# Mutating a minibinder against a bacterial integrase

The target is a bacterial integrase, possibly just one domain of it: MVDNSPSPPDNRPAREVVSLPPELRAERLAALRWALANGRPANVDALNVVLAVASFEAGINGHPPRRWTNHRVLTFLWSSAVEWCRQQRVELPDTMGETMWSYFDYLRATGGFAPRSAPLAELRRVLVEVGGVTTKGRRRHPRHGRTRWATLHPLTA

The starting design is an 87-residue minibinder: DDDDDDDEDDEEEEEYYMKEFKKEIKKYAKFLKENGVKNVDDQIDYLEKQIKVNLKLYKNMSYKEIFKMFKKVIKILKEDILKKKKQ

Structure prediction before any mutation:
């Protein structure tokens, strides 16, 4: 529906997701408080990415923000979160998987999962397989405490 | 000790998995062409960009873990295409 308006000459839209809508900011706070009260790790930056992407996808595709499936977890980790962080010029938190684990526990505990979400056990299994977490939902540490970034390759001479 | 050897192993691991990524991309491109997908080059270009970005941003995940995620993504994409052909 940009159709009836003359286009401004330099109107290349930037992504406009710096802050969450008020409802999702309230959910962020509730999830963080729940995680703290239940001894669960949760990182606010990681949760921001989860909620911002879910909000964006609801606006684009109509996906309910709280419907989580094995496919959605996988595509979130592989594509949506990565593209979000790249475009927003923020670092991808290394706590993403463990924060998603805690967020899913929060959703289960509060009845917040939308219909047709996968069972929590399946979501957890995906996070263990590709989300960098242990079977207890804690961030897996790199072998010897090193990351791939710290393993430098020779630059071209 | 084993810690000192990790740098050499990581370079070999990177080289190995970069070749494995390329092999899977070629297989996927062939799959797309065989199934009548029209925008194969665009999809492959995007997938290659996704691999690079994932490798840069998931600093604490190994090449093996990221490749494992990639293979699961490819499996899902293939399944979606095959479901459409049955329609």
């Amino acid at each position: 529906m940009v159709d009836n308006s003359p286009s401004p000459p330099d109107n290349r839209p930037a992504r406009e997701v710096v802050s969450l809508p008020p409802e999702l900011r309230a959910e962020r706070l509730a999830a963080l408080r729940w995680a703290l009260a239940n001894g669960r790790p949760a990182n606010v930056d990681a949760l921001n990415v989860v909620l911002a992407v879910a909000s964006f996808e609801a606006g684009i595709n109509g996906h309910p923000p709280r419907r989580w499936t094995n496919h959605r977890v996988l595509t979130f980790l592989w594509s949506s979160a990565v593209e979000w962080c790249r475009q927003q010029r923020v670092e991808l938190p290394d706590t993403m998987g463990e924060t998603m684990w805690s967020y899913f526990d929060y959703l289960r505990a509060t009845g917040g999962f939308a219909p047709r979400s996968a069972p929590l056990a399946e979501l957890r299994r995906v996070l263990v397989e590709v989300g960098g977490v242990t079977t207890k939902g804690r961030r897996r540490h790199p072998r010897h405490g090193r990351t791939r970034w710290a393993t430098l390759h020779p630059l071209t001479a | 000790d084993d810690d000192d050897d990790d740098d050499e192993d990581d370079e070999e691991e990177e080289e190995y998995y970069m070749k494995e990524f390329k092999k899977e991309i070629k297989k996927y491109a062939k799959f797309l062409k065989e199934n009548g997908v029209k925008n194969v080059d665009d999809q492959i270009d995007y997938l290659e960009k996704q691999i690079k970005v994932n490798l840069k941003l998931y600093k604490n995940m190994s090449y093996k873990e990221i490749f494992k995620m990639f293979k699961k993504v490819i499996k899902i994409l293939k399944e979606d295409i095959l479901k459409k052909k049955k329609q």

The binder's second and third helices, with their connecting loop, cover a largely hydrophobic target surface formed by L74, L77, W78, V82, L92 and V130. The target's charged D94, E129 and R140 border it. All structures and binding effects here are computed, not measured in a lab.

## Step 1

Three mutations come together: Y to W at position 46, I to F at 51, and K to S at 72. On the target, Y46 grazes S79 and E83, I51 packs against W78, and K72 lies along L74 and V130 while salt-bridging E129.

The variant scores level with the start, which remains the current lead. The pose shifts, F51 still meets W78, and S72 hydrogen-bonds to E129. Gains elsewhere, including at the target's W149, may offset lost packing on its V82.

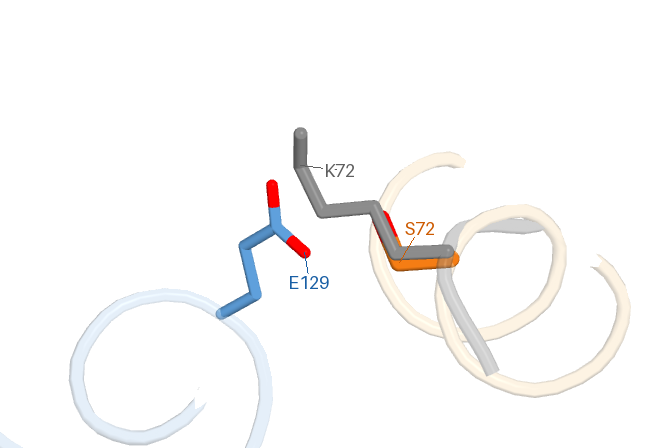
K to S at position 72 beside the target's E129, with the old side chain gray, the new one orange and target residues blue. The close-ups each come from a single predicted structure, whose polar contacts are dashed; the text follows the consensus of the predictions, so the two can differ.

## Step 2

The mutation is Y to N at position 58, in the connecting loop. Y58 hydrogen-bonds to the target's L77 backbone and packs against L77, V82 and L92.

The predicted loss is large, with no reliable pose. Asparagine can donate a hydrogen bond, but is probably too short and polar to replace the ring.

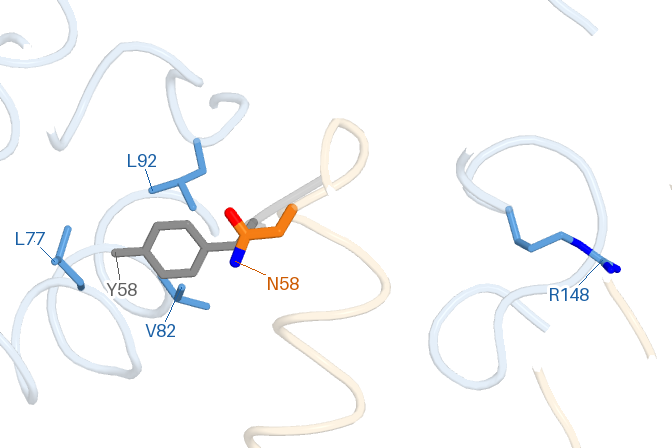
Y to N at position 58, with the target's L77, V82 and L92.

## Step 3

This step combines D to F at position 3, K to Q at 68, and F to I at 70. D3 has no consistent target contact, K68 brushes the target's E129, and F70 rests against its W78.

It scores far below the current lead and cannot be placed confidently. Losing aromatic packing on W78 is a plausible cause, though no mutation is isolated.

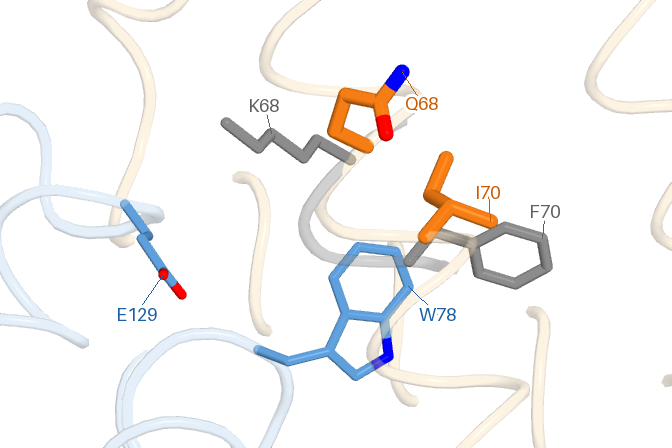
F to I at position 70 and K to Q at 68, with the target's W78 and E129.

## Step 4

Next come D to L at position 3, which lacks a steady partner, and Y to L at 58, whose ring meets the target's L77, V82 and L92.

The pair is predicted to destabilize the complex severely, leaving the pose uncertain. Leucine's side chain cannot hydrogen-bond to L77, so hydrophobicity alone may be insufficient, although position 3 could contribute.

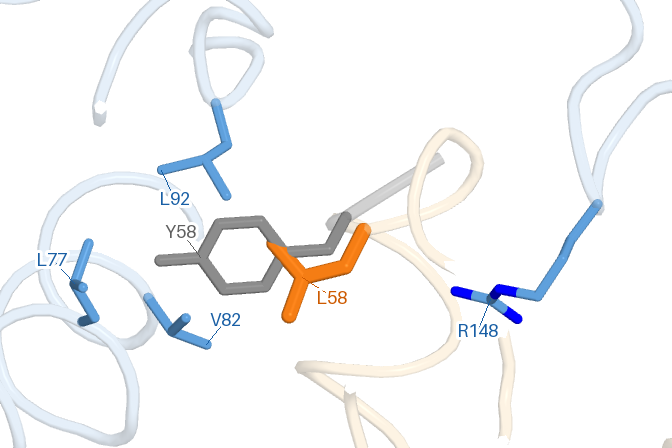
Y to L at position 58, with the target's L77, V82 and L92.

## Step 5

The mutation is L to Y at position 55, a second-helix residue with no persistent target contact.

A large predicted loss follows, and no dependable pose emerges. The contacts don't explain it, though the bulkier ring might crowd its surroundings.

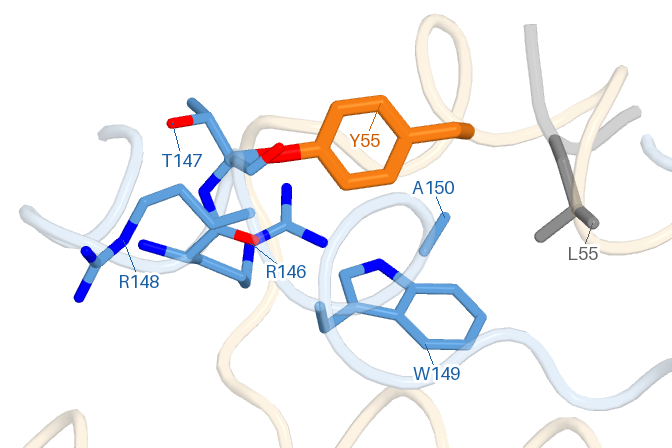
L to Y at position 55, with target residues R146 to A150.

## Step 6

Here it is Y to H at position 58, replacing the ring that bonds to the target's L77 backbone and contacts L77, V82 and L92.

This scores above the start and becomes the current lead. H58 keeps the hydrogen bond and the packing on L77 and L92, but leaves V82. Like tyrosine, and unlike asparagine or leucine, histidine combines a flat ring with a donor, and its smaller ring may fit more comfortably.

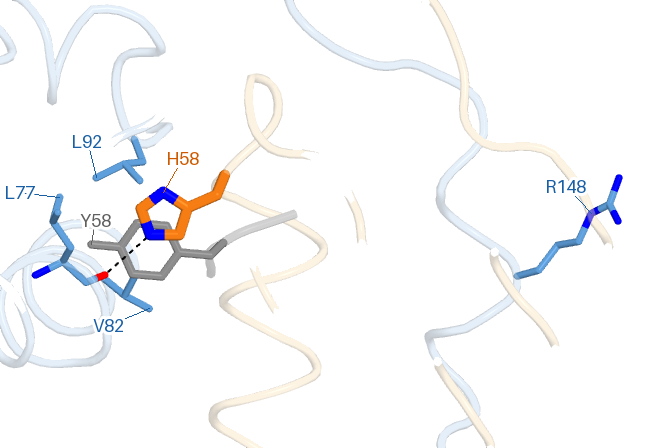
Y to H at position 58, with the target's L77, V82 and L92.

## Step 7

The mutation is D to E at position 80, where the binder's third helix just reaches the target's H71.

The result is a predicted loss, so D80 stays. The longer E80 packs against H71, and the contacts don't reveal why that fails to help.

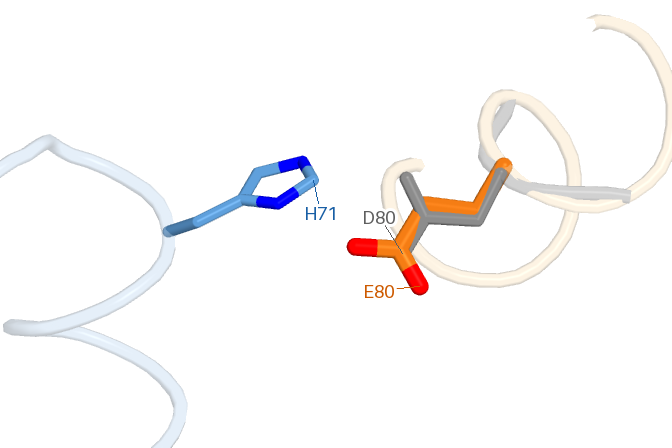
D to E at position 80, with the target's H71.

## Step 8

The mutations are D to E at position 6, L to E at 47, and K to G at 59. D6 skims the target's R143, and L47 has no regular partner. K59 salt-bridges the target's E91 and shares a backbone hydrogen bond with its R143.

The variant scores below the current lead. In a shifted pose, E47 hydrogen-bonds to the target's W78, while G59 loses both polar links. Those losses and glycine's flexibility could outweigh the new bond.

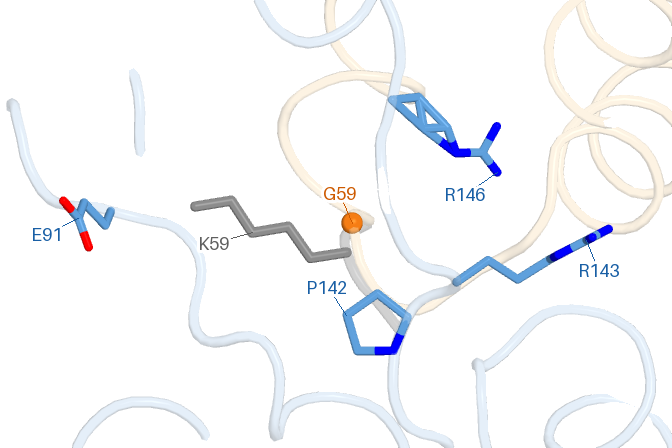
K to G at position 59, with the target's E91, P142 and R143.

## Step 9

This step is D to E at position 3, whose backbone hydrogen-bonds to the target's R143 in the current lead.

The prediction is essentially unchanged, and D3 is retained. E3 loses that bond while the binder's E48 picks up the target's L155 and T156, suggesting that these peripheral contacts are interchangeable or minor.

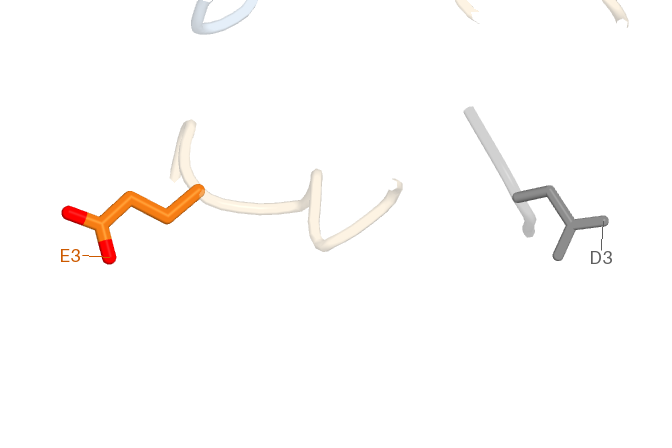
D to E at position 3, with no target residue near enough to draw.

## Step 10

The connecting loop receives N to S at position 60 and M to L at 61. N60 sits against the target's D94, and M61 against its V130.

Together they give a predicted gain and are carried forward. S60 stays on D94, while L61 only lightly touches the target's V130, G131 and G132. More compact side chains may help the loop settle, but neither earns individual credit.

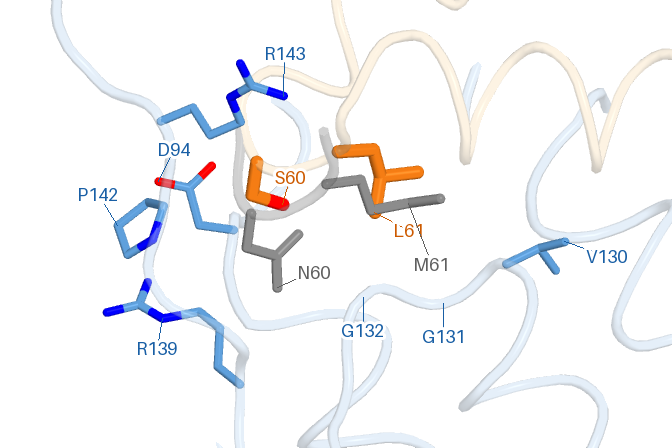
N to S at position 60 and M to L at 61, with the target's D94 and V130 to G132.

## Step 11

The mutations are N to I at position 54, M to Y at 69, and K to Y at 72. On the target, N54 packs against W78 and bonds to its backbone, M69 nestles among L74, L77, W78 and V130, and K72 pairs with E129.

This is predicted to destabilize the complex greatly, and no trustworthy pose remains. Removing polar links and adding bulky rings could each be responsible.

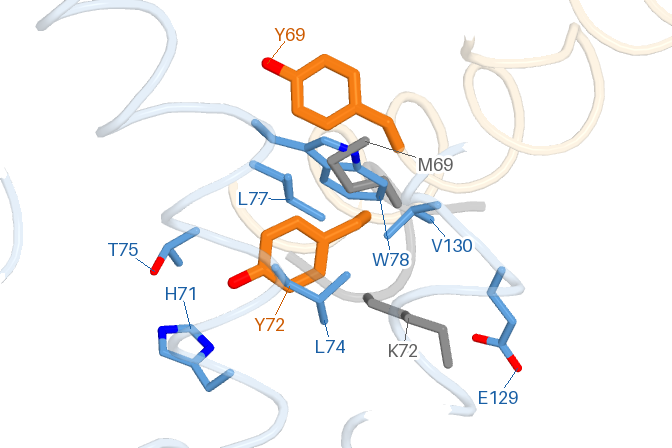
M to Y at position 69 and K to Y at 72, with the target's L74, L77, W78, E129 and V130.

## Step 12

The mutation is S to T at position 62, a loop residue grazing the target's R143.

It scores about even, and the current lead stands. T62 grazes the target's R146 instead, so an extra methyl group seems to matter little at this edge.

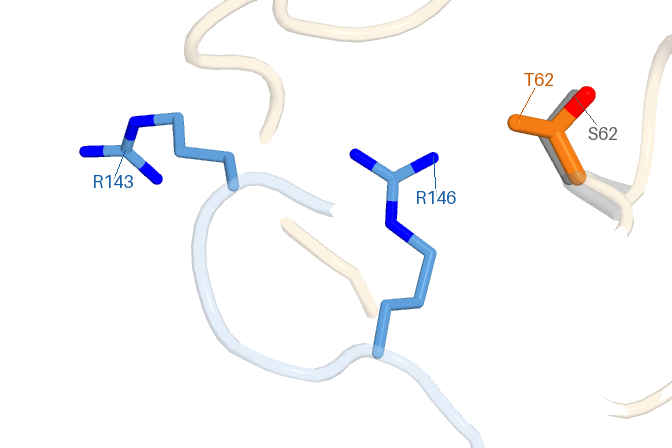
S to T at position 62, with the target's R143 and R146.

## Step 13

Two starting residues return: H to Y at position 58 and L to M at 61. H58 engages the target's L77 and L92, and L61 brushes its V130 to G132.

The combination scores below the current lead, which keeps H58 and L61. The pose shifts, Y58 regains the target's V82, and both residues make backbone hydrogen bonds to its R146. Despite those additions, the result agrees with the earlier preference for histidine.

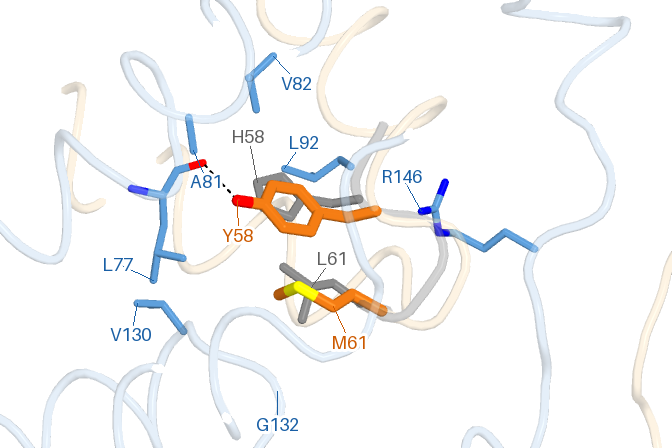
H to Y at position 58 and L to M at 61, with the target's L77, V82, L92, V130 and R146.

## Step 14

This step pairs M to R at position 69 with K to R at 72. M69 contacts the target's L74, L77, W78 and V130, while K72 salt-bridges its E129.

The predicted loss is large. R69 leaves most of the hydrophobic patch, and R72 trades its salt bridge for a bond to E129's backbone, near the target's like-charged R140. The shifted pose also breaks the binder's H58 hydrogen bond and E65 salt bridge. Both positive charges look poorly placed.

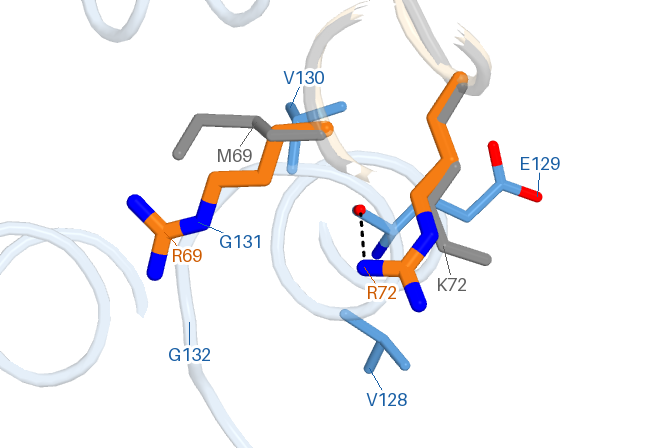
M to R at position 69 and K to R at 72, with target residues V128 to G132.

## Step 15

The mutations are K to Y at position 52, H to R at 58, and M to R at 69. On the target, K52 skims W149, H58 engages L77 and L92, and M69 fills the patch beside W78.

The variant lands far below the current lead, with a shifted pose. Y52 finds no steady partner, R58 bonds to L77 without packing against it, and R69 retains only the target's V130. Both R69 variants abandon L74, L77 and W78, suggesting that charge is unwelcome there, although it is never tested alone.

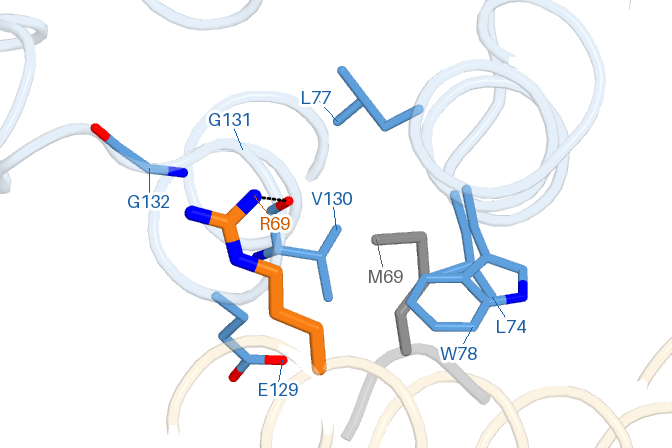
M to R at position 69, with the target's L74, L77, W78 and V130.

## Step 16

Next are D to L at position 10, which has no lasting target contact, and E to Q at 65, which salt-bridges the target's R140.

Predicted binding suffers a large loss, with no convincing pose. Glutamine keeps glutamate's size but lacks its charge, pointing to the salt bridge, though L10 cannot be ruled out.

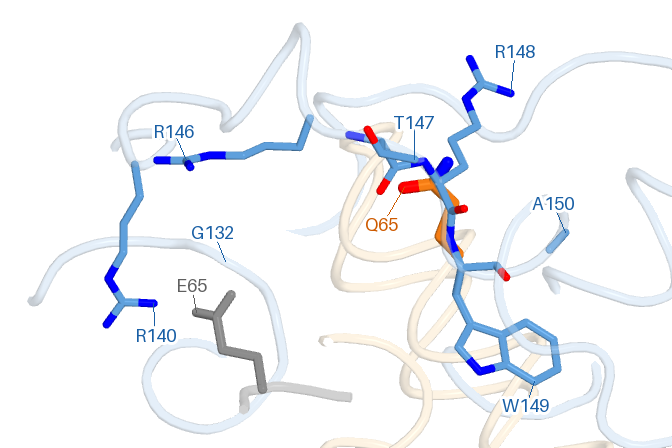
E to Q at position 65, with the target's R140 and R146 to A150.

## Step 17

The mutations are M to R at position 18, L to M at 57, and K to I at 68. On the target, M18 contacts W149 and H153, L57 contacts V82 and L92, and K68 contacts V130.

The trio is predicted to stabilize the complex and is kept. All three preserve their partners, M57 adds the target's R86, and the binder's Q50 and S60 gain hydrogen bonds to W78 and the D94 backbone, respectively. Flexible methionine, hydrophobic isoleucine and arginine beside aromatic rings could each help.

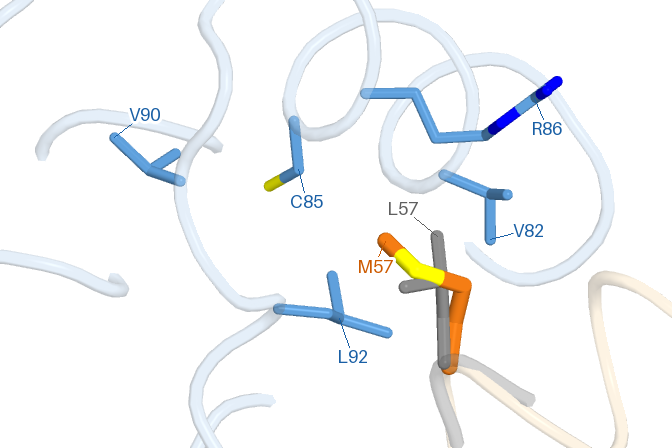
L to M at position 57, with the target's V82, R86 and L92.

## What this target wants

The best design combines steps 6, 10 and 17, scoring far above the start with a confidently predicted interface: DDDDDDDEDDEEEEEYYRKEFKKEIKKYAKFLKENGVKNVDDQIDYLEKQIKVNLKMHKSLSYKEIFIMFKKVIKILKEDILKKKKQ

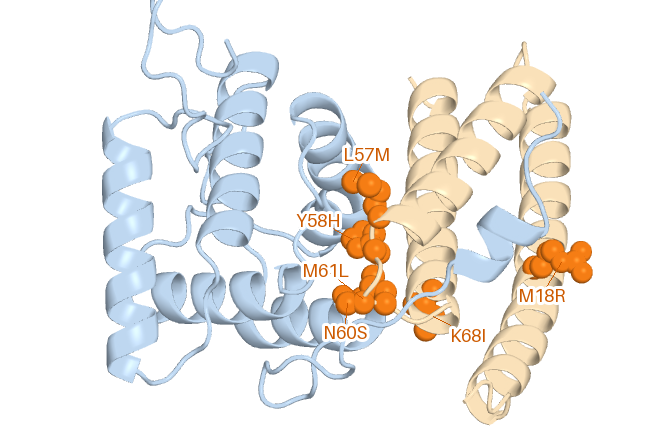
The final complex, with the target pale blue, the binder pale orange and side chains that differ from the start as orange spheres.

The predictions favor hydrophobic cover for the target's W78 from binder residues I51, M69, F70 and V73, with Q50 and N54 supplying hydrogen bonds. At binder position 58, they favor a ring that can donate a hydrogen bond to the target's L77 backbone, with histidine ahead of tyrosine.

Around that center, the favored binder has M57 against the target's V82, R86 and L92, a compact S60 at D94, hydrophobic L61 and I68 at V130, and R18 at W149. It also keeps complementary charges, with E65 facing the target's R140 and K72 facing its E129. These preferences come from contacts and grouped mutations, so individual contributions remain uncertain.

The predictions argue against losing the ring at binder position 58 or putting tyrosine at 55. More tentatively, they disfavor arginine or tyrosine at 69 and 72, glycine at 59, and losing the ring at 70 or the charge at 65. Extra contacts alone do not reliably bring a predicted gain.